Antibody Fv variants against small ribosomal subunit protein uS7c

An arginine on a helix of the target, small ribosomal subunit protein uS7c, sits at the centre of the modelled site, ringed by acidic and nonpolar side chains of an antibody Fv. All structures and outcomes here are computed predictions, untested by experiment.

Target sequence: MSRRSTAEKETAKSDPIYRNRLVNMLVNRILRHGKKSLAYRIIYRAMKNIQQKTEKNPLSVLRQAIRGVTPNVTVKTRRVGGSTYQVPIEIRSTQAKALAIRWLLGASRKRPPGRNMAFKLSYELMDAARENGNAIRKKEETHRMAEANRAFAHFR

Starting design: VH: EVQLLESGGGLVQPGGSLRLSCAASGFTDDNTVDSWVRQAPGKGLEWVSSIYGNGGRTYYADSVKGRFTISRDNSKNTLYLQMNSLRAEDTAVYYCARGELIPIIDLYSMDVWGQGTTVTVSS VL: QAVLTQPASLSASPGASASLTCTLRSGFNVGRKDIYWYQQKPGSPPQYLLRYYSDSEKQQGSGVPSRFSGSKDASANAGILLISGLQSEDEADYYCMIKHGIYNVFGGGTKLTVL

Predicted starting complex, target first:
């Protein structure tokens, strides 16, 4: 594995669970400035906090959190006859999980100051695994908006 | 042992304002969550708002968001609910309740309840 | 449609058991929720009874007798409050509650009559 030398040695030391597809999606969503090593450090520390606090497999907590926040529907703006509508769109699993991850990271960043990002992310994930927290609120708001605009579904 | 006592209820016209207080006789720390829960005449319980000791997070039911403001003065061990733009449907007994935060997750029971204060909104 | 549905009333005899249900709306999963139970007697504030997530993750309220217990029925998507050895003082309104998102959501309550 010649291409896995430096970066993957650091991730492989923790164990195989950090090579999970959902972890990679988290890393890619944290990256706003291409600082992949910082993103891994935040997520690794968050996962460690989860393990220490819950004594559970942190990947299982992550899976539960993402499943809870994953929407069934979103809304998109469409122009029809010069008017703009918020149109409910059924969403595919991979796109829905990407949206869930975006919401989890956004909710984590908005937690009260005084704690680092790894701490905020770990608590948002633990809350979301029990379907609590601000990411769950965002999902529920999106579902309510989709329901309110159900009459426009044929404009997809 | 913590005891909670509400005050500030009364009769008010639609569009008016009231401020409820909840005095606590026990210790208040970062691990408490204080809540307002209301009960309309002959109806069930409805959560209104909560405030967290750690970090001061506040949350509101959709029915009151933008009109009600929860706050806490730790030096006076007192919880407040500022109610503005009152409507007839806000008529209820308002209870304050306190619980300890379960530190791993966003969970708390409402362990201690006050006796309630009555708010009546009518012309 | 209500998030939590409880039967409006239930009757049981002294010494018997009562099983109070709290059914979550379609779209909620009882297996992922802590179910809180509160008792309210006429003219009094509510009193915390217990919280149930699982047999290993539960909490009894202070001073609440062990004859009050929580469970879940996954096939019915419901939380359950079991009261065994019913006493006349157990006659009250019983509310379930869940946390969802940032919200605390109460059921409509069940009036338990002990006859």
């Amino acid at each position: 594995m010649s291409r896995r030398s430096t970066a993957e040695k650091e991730t492989a030391k923790s164990d195989p669970i950090y090579r999970n597809r959902l972890v990679n999606m988290l890393v890619n969503r944290i990256l706003r400035h291409g600082k992949k090593s910082l993103a891994y450090r935040i997520i690794y520390r968050a996962m460690k906090n989860i393990q220490q606090k819950t004594e559970k497999n942190p990947l299982s907590v992550l899976r539960q959190a993402i499943r809870g926040v994953t929407p069934n529907v979103t809304v998109k703006t469409r122009r029809v006859g010069g008017s703009t509508y918020q149109v409910p769109i059924e969403i595919r699993s991979t796109q829905a999980k990407a949206l869930a991850i975006r919401w989890l990271l956004g909710a984590s960043r908005k937690r009260p100051p005084g704690r680092n990002m790894a701490f905020k992310l770990s608590y948002e994930l633990m809350d979301a695994a029990r379907e609590n927290g601000n990411a769950i609120r965002k999902k529920e708001e999106t579902h309510r908006m989709a329901e309110a605009n159900r009459a426009f579904a044929h404009f997809r | 042992e913590v005891q909670l006592l509400e005050s500030g209820g009364g009769l008010v016209q639609p569009g008016g304002s009231l401020r409820l207080s909840c005095a606590a006789s026990g210790f208040t720390d970062d691990n408490t969550v204080d809540s307002w829960v209301r009960q309309a005449p002959g109806k069930g319980l409805e959560w209104v708002s909560s405030i967290y000791g750690n970090g001061g997070r506040t949350y509101y039911a959709d029915s009151v968001k933008g009109r009600f403001t929860i706050s806490r003065d730790n030096s006076k061990n007192t919880l407040y609910l500022q109610m503005n733009s009152l409507r007839a449907e806000d008529t209820a007994v308002y209870y304050c309740a306190r619980g300890e935060l379960i530190p791993i997750i966003d969970l708390y029971s409402m362990d201690v309840w006050g006796q309630g204060t009555t708010v009546t909104v009518s012309s | 449609q209500a998030v939590l549905t409880q039967p409006a009333s239930l009757s049981a005899s002294p010494g018997a058991s009562a099983s109070l249900t709290c059914t979550l709306r379609s779209g909620f999963n009882v297996g992922r929720k802590d179910i809180y139970w509160y008792q309210q007697k006429p003219g009094s504030p509510p009193q915390y009874l217990l919280r149930y997530y699982s047999d290993s993750e539960k909490q009894q309220g202070s001073g609440v007798p062990s004859r009050f217990s929580g469970s879940k029925d996954a096939s019915a998507n419901a939380g359950i409050l079991l009261i065994s050895g019913l006493q006349s003082e157990d006659e009250a309104d019983y509310y379930c509650m869940i946390k969802h998102g940032i919200y605390n959501v109460f059921g409509g309550g069940t009036k338990l009559t002990v006859l």

Binder residues carry H: (heavy chain) or L: (light chain), target residues have no prefix, and numbering is sequential along each chain. Each step modifies the baseline, the best design so far.

Step 1 makes H:Ile105Asp in CDR-H3, where the isoleucine rests against Arg130. The change is expected to lower affinity sharply. No reliable pose emerges, and the position probably needs a nonpolar side chain despite the neighbouring positive charge.

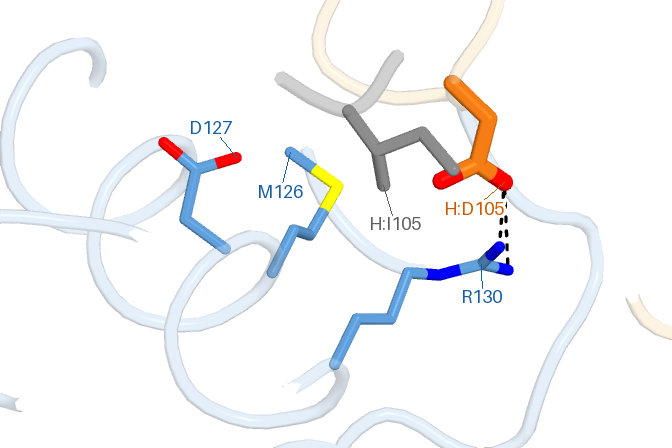
H:Ile105Asp near Met126, Asp127 and Arg130, with the old side chain gray, the new one orange and target residues blue. The close-ups each come from a single predicted structure, whose polar contacts are dashed; a bond that most other predictions lack is treated as absent in the text.

Step 2 tests L:Gly101Arg in CDR-L3, where the glycine makes backbone-to-backbone hydrogen bonds with Glu131 and Gly133. Predicted binding is judged far worse than the baseline's. The variant cannot be placed confidently; so close a backbone approach may leave no room for arginine.

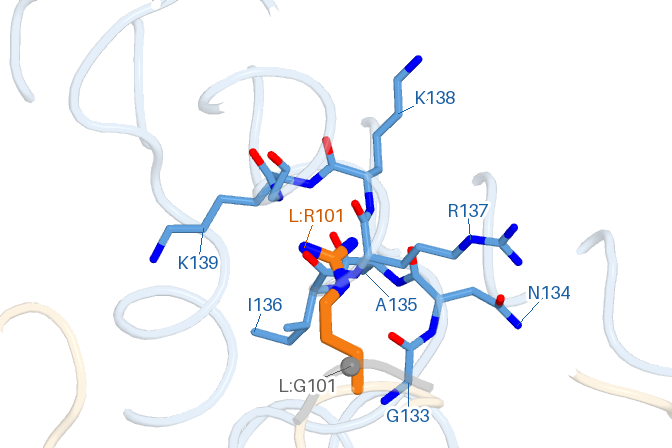
L:Gly101Arg beside Gly133, Ile136 and Arg137.

Step 3 pairs H:Tyr59Glu in CDR-H2 with H:Ile104Tyr in CDR-H3. The original residues graze Asn134 and lie against Lys53, respectively. The pair leaves the modelled hold tighter and becomes the baseline. H:Glu59 finds no lasting contact, while H:Tyr104 covers Lys53, Thr54 and Met126, suggesting useful extra packing, although this step does not separate the changes.

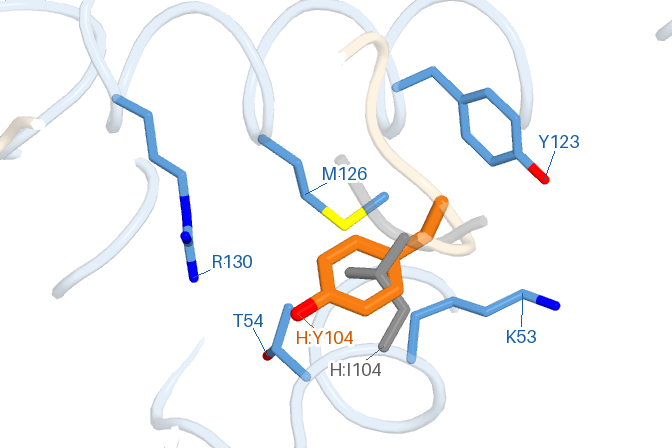
H:Ile104Tyr with Lys53, Thr54 and Met126.

Step 4 combines L:Arg32Thr and L:His100Asn. The CDR-L1 arginine forms a salt bridge with Glu131, bonds to the Gln64 backbone and lies against Arg67. The histidine hydrogen-bonds to Glu140 and the Glu131 backbone and touches Ile136. Following these changes, the predicted complex is much less stable. Its geometry is uncertain, but the shorter side chains may fall short of these partners.

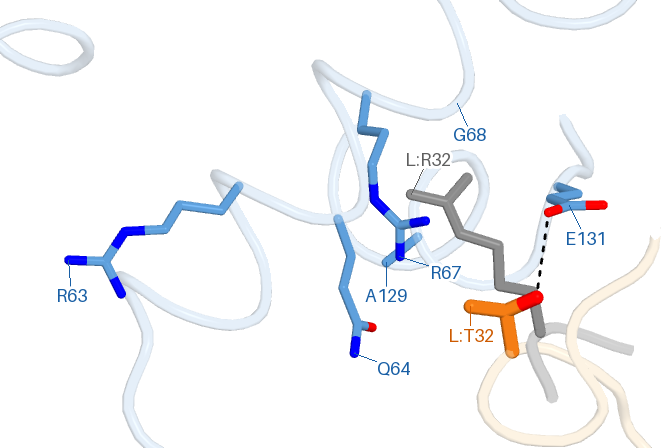
L:Arg32Thr near Gln64, Arg67 and Glu131.

Step 5 introduces H:Tyr104Trp, L:Lys33Pro and L:Asp34Gly. The tyrosine covers Lys53, Thr54 and Met126, the lysine hydrogen-bonds to Asn132 and the backbones of Arg130 and Glu131, and the aspartate pairs with Arg130. The computed call is far worse, with no dependable pose. Lost polar bonds or a distorted CDR-L1 could be responsible.

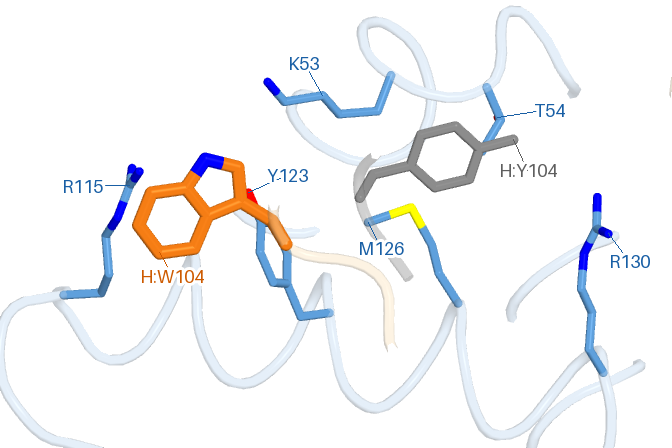
H:Tyr104Trp among Lys53, Thr54, Tyr123 and Met126.

Step 6 makes L:Lys33Ser alone, replacing the lysine that bonds to Arg130, Glu131 and Asn132. If it is applied, binding is predicted to go down steeply. No clear pose results. Serine presumably lacks the reach and charge to engage this turn at the end of the helix.

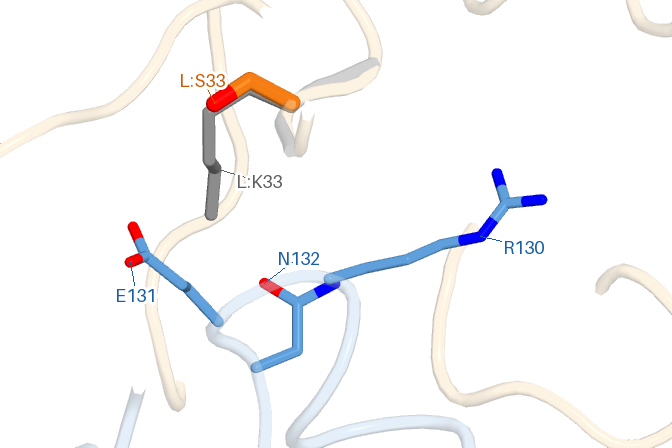
L:Lys33Ser beside Arg130, Glu131 and Asn132.

Step 7 joins L:Tyr53Leu in CDR-L2 with L:Ile102Trp, at positions that lean on Arg130 and Arg137, respectively. Together they are expected to lower affinity. The tryptophan still meets Arg137, but the leucine only brushes Arg130. H:Leu107 settles against that arginine, while H:Tyr104 loses Thr54 and H:Ile105 loses Met126. Poorer packing around Arg130 may explain the decline.

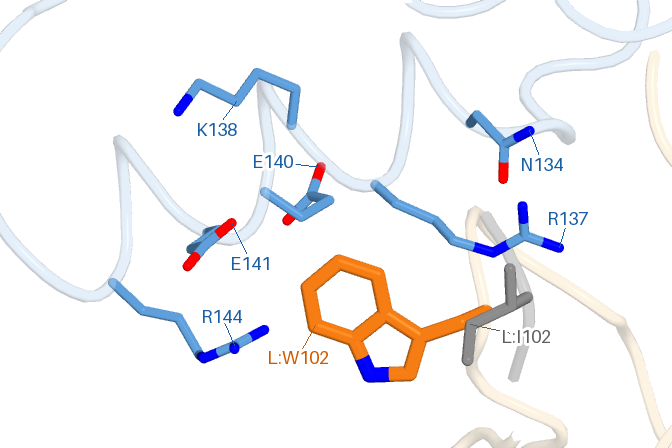
L:Ile102Trp near Arg137, Glu140 and Glu141.

Step 8 comprises L:Lys33Pro, L:Tyr53Asn and L:His100Arg, replacing residues that together contact Arg130 through Asn132, Ile136 and Glu140. Against the baseline, modelled binding is judged much worse. The new contacts are unresolved, though losing the lysine could suffice, given step 6.

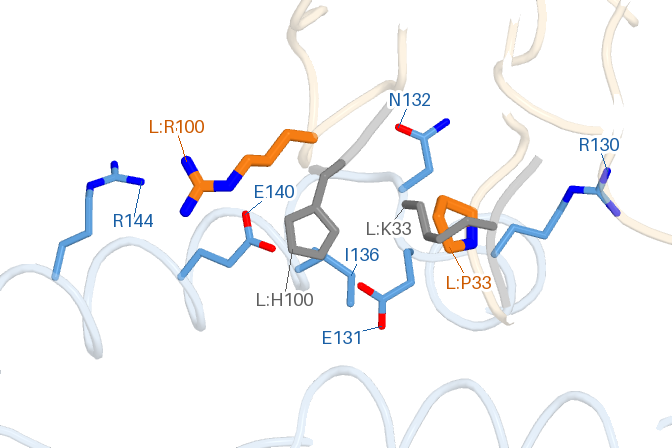
L:His100Arg and L:Lys33Pro with Arg130, Glu131, Asn132 and Glu140.

Step 9 brings H:Leu107His, L:Tyr53Ser and L:Gly101Arg. The leucine skims Arg130 and Asn132, the tyrosine lies on Arg130, and the glycine bonds to the target backbone. The set leaves the predicted hold far looser, without a credible pose. Crowding at L:101 is again plausible, and the other changes cannot be judged separately.

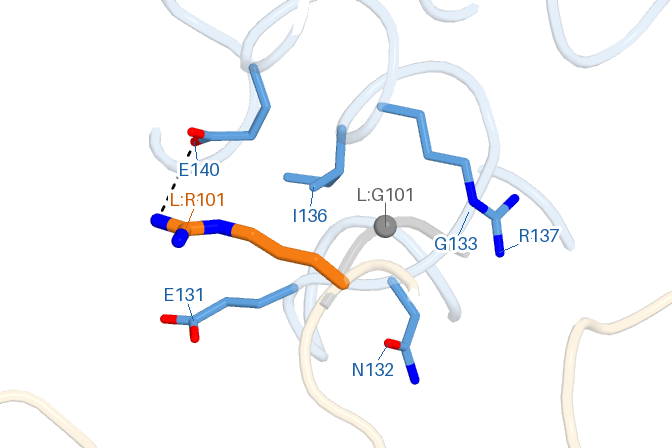
L:Gly101Arg near Glu131, Asn132 and Gly133.

Step 10 applies H:Glu59Tyr, returning the starting residue where glutamate has no consistent partner. Following this change, the modelled complex is more stable, and it becomes the baseline. The tyrosine hydrogen-bonds to Asn134, the likely benefit, although H:Ile105 loses touch with Met126. This design differs from the start only by H:Ile104Tyr, which points to that change as the source of the gain in step 3.

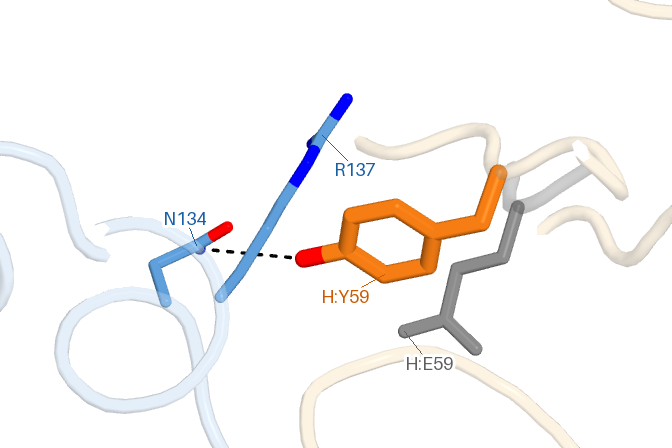
H:Glu59Tyr with Asn134 and Arg137.

Step 11 couples L:Arg32Gln with L:Ile102Asp. The arginine pairs with Glu131 near the like-charged Arg67, and the isoleucine rests on Arg137. The predicted verdict is worse. The glutamine bonds to the Ala129 backbone and the aspartate forms a salt bridge with Arg137, but the binder shifts, taking H:Tyr104 off Lys53 and bringing H:Arg57 near Arg137. The new bonds apparently fail to repay the rearrangement.

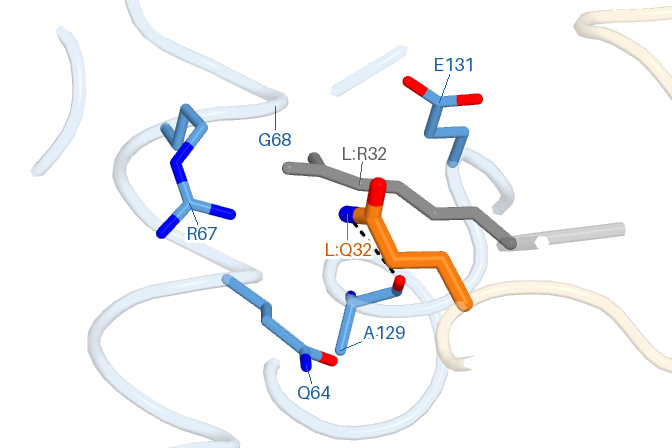
L:Arg32Gln near Arg67, Ala129 and Glu131.

Step 12 makes H:Tyr59Ser, L:Arg32Ser and L:Lys33Trp, where the old residues bond to Asn134, Glu131 and the turn from Arg130 to Asn132, respectively. With these applied, binding is expected to drop greatly. No pose is trustworthy, perhaps because so many polar links disappear together.

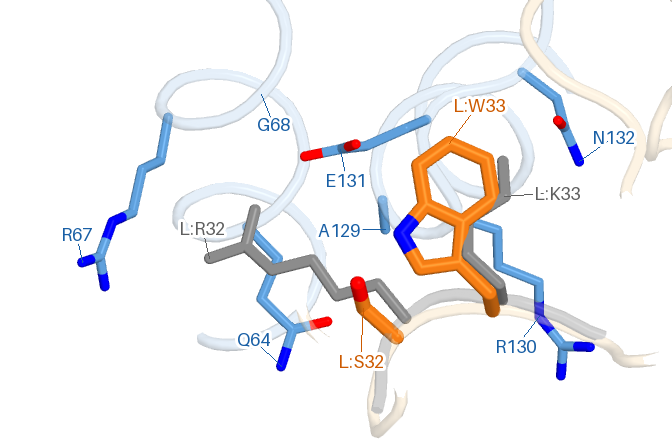
L:Arg32Ser and L:Lys33Trp beside Arg67, Arg130, Glu131 and Asn132.

Step 13 groups H:Asn54Lys, H:Tyr59His and L:His100Lys. The asparagine lightly touches Pro112, the tyrosine bonds to Asn134, and the histidine engages Glu131, Ile136 and Glu140. The group is expected to reduce affinity severely. Placement is uncertain; lysine may be a poor substitute for the histidine ring, but no single cause is isolated.

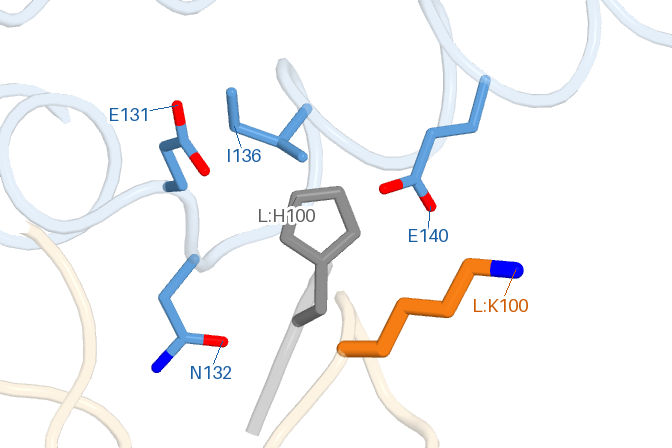
L:His100Lys with Glu131, Ile136 and Glu140.

Step 14 combines L:Lys33Ala, at the lysine that engages the turn, with L:Glu57Asp, at a CDR-L2 glutamate bridging Lys56 and Arg130. The variant's computed binding is judged far worse, and its pose is undetermined. Removing the lysine is a likely cause, leaving the effect of the shorter acid unknown.

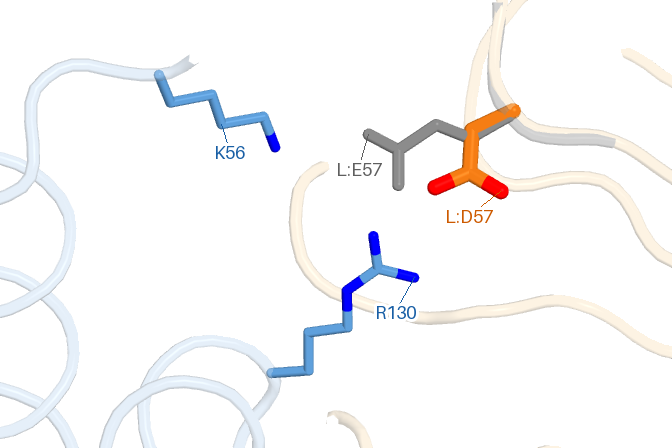
L:Glu57Asp near Lys56 and Arg130.

Step 15 tests H:Tyr104Ile, H:Ile105Arg and L:Arg32Leu. In this baseline the tyrosine lies against Lys53 and Tyr123, the isoleucine grazes Asp127 and Arg130, and the arginine pairs with Glu131. The changes leave the modelled hold much looser, with no convincing pose. Charge at H:105 may again be unwelcome, compounded by the missing ring and salt bridge.

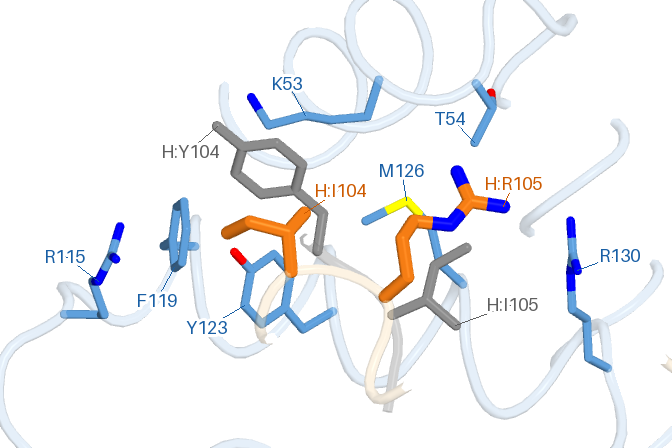
H:Tyr104Ile and H:Ile105Arg among Lys53, Tyr123, Met126 and Arg130.

Step 16 introduces H:Gly55Asp, H:Ile105Phe and H:Asp106Asn. The CDR-H2 glycine has no regular contact, the isoleucine grazes Asp127 and Arg130, and the aspartate bonds through its backbone to the like-charged Asp127. Following these changes, the predicted complex is far more stable and becomes the baseline.

H:Phe105 nestles among Thr54, Lys56, Val61, Met126, Ala129 and Arg130. H:Asn106 hydrogen-bonds to Asp127 and the Tyr123 backbone, and H:Asp55 meets Pro112. Elsewhere, H:Pro103 takes over Lys53 from H:Tyr104, which also leaves Tyr123, and L:Lys33 replaces L:Arg32 in the Glu131 salt bridge. Filling a largely nonpolar pocket and relieving repulsion between acids probably both help, though their shares are unknown.

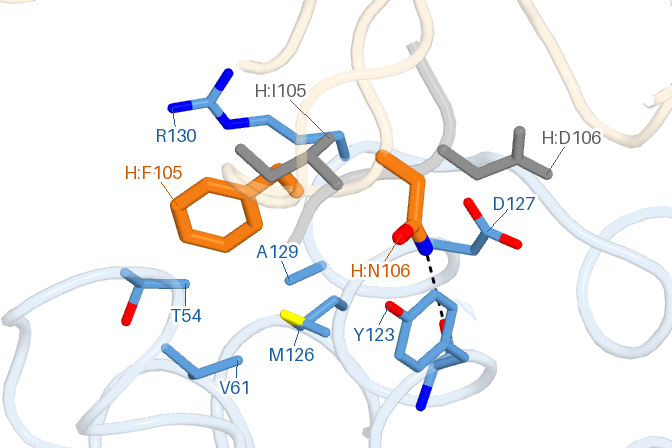
H:Ile105Phe and H:Asp106Asn with Val61, Tyr123, Met126, Asp127 and Arg130.

Step 17 makes H:Asp55Lys, where the aspartate rests on Pro112. The computed call is far worse. The lysine lies near Arg115, H:Phe105 loses Val61 and Ala129, and H:Pro103 leaves Lys53, although L:Arg32 regains its salt bridge. Repulsion from this basic patch may loosen the seating of CDR-H3.

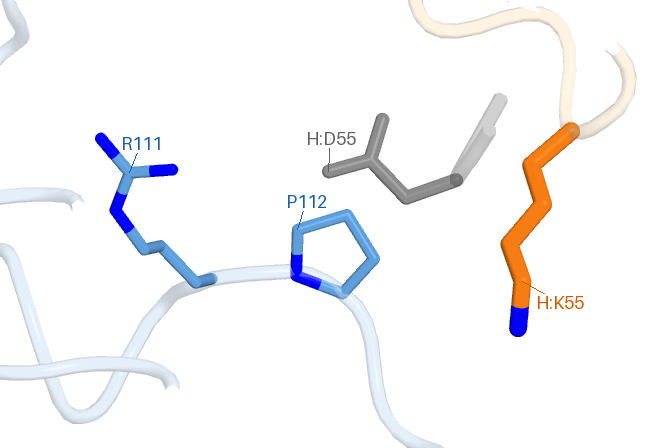
H:Asp55Lys beside Arg111 and Pro112.

The best design overall comes from step 16. It carries H:Gly55Asp, H:Ile104Tyr, H:Ile105Phe and H:Asp106Asn with an unchanged light chain, and is predicted to bind far better than the start.

Final design: VH: EVQLLESGGGLVQPGGSLRLSCAASGFTDDNTVDSWVRQAPGKGLEWVSSIYGNDGRTYYADSVKGRFTISRDNSKNTLYLQMNSLRAEDTAVYYCARGELIPYFNLYSMDVWGQGTTVTVSS VL: QAVLTQPASLSASPGASASLTCTLRSGFNVGRKDIYWYQQKPGSPPQYLLRYYSDSEKQQGSGVPSRFSGSKDASANAGILLISGLQSEDEADYYCMIKHGIYNVFGGGTKLTVL

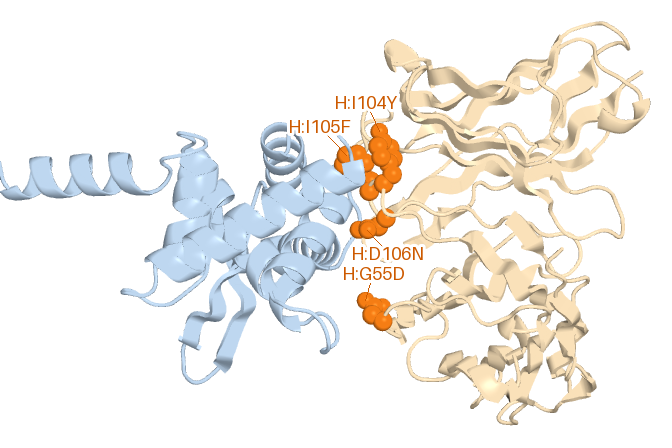
The whole final complex, with the target pale blue, the binder pale orange and side chains that differ from the start as orange spheres.

The predictions favor a binder that combines aromatic packing on the helices with a polar grip on Arg130 and the loop after it. In the heavy chain, that means tyrosine at H:104 and a tyrosine at H:59 to bond with Asn134. Phenylalanine in the pocket at H:105, a neutral amide at H:106 and aspartate at H:55 are favored as a set.

In the light chain, the clearest preferences are a long, positive lysine at L:33 and glycine at L:101. The models also support keeping L:Asp34, L:Tyr53 and L:Glu57 around Arg130, along with L:Arg32, L:His100 and L:Ile102, although these were changed only in combination. They disfavor charge at H:105, lysine at H:55 and bulk at L:101, and they caution against trading a nonpolar contact for an acid merely because a target arginine is nearby.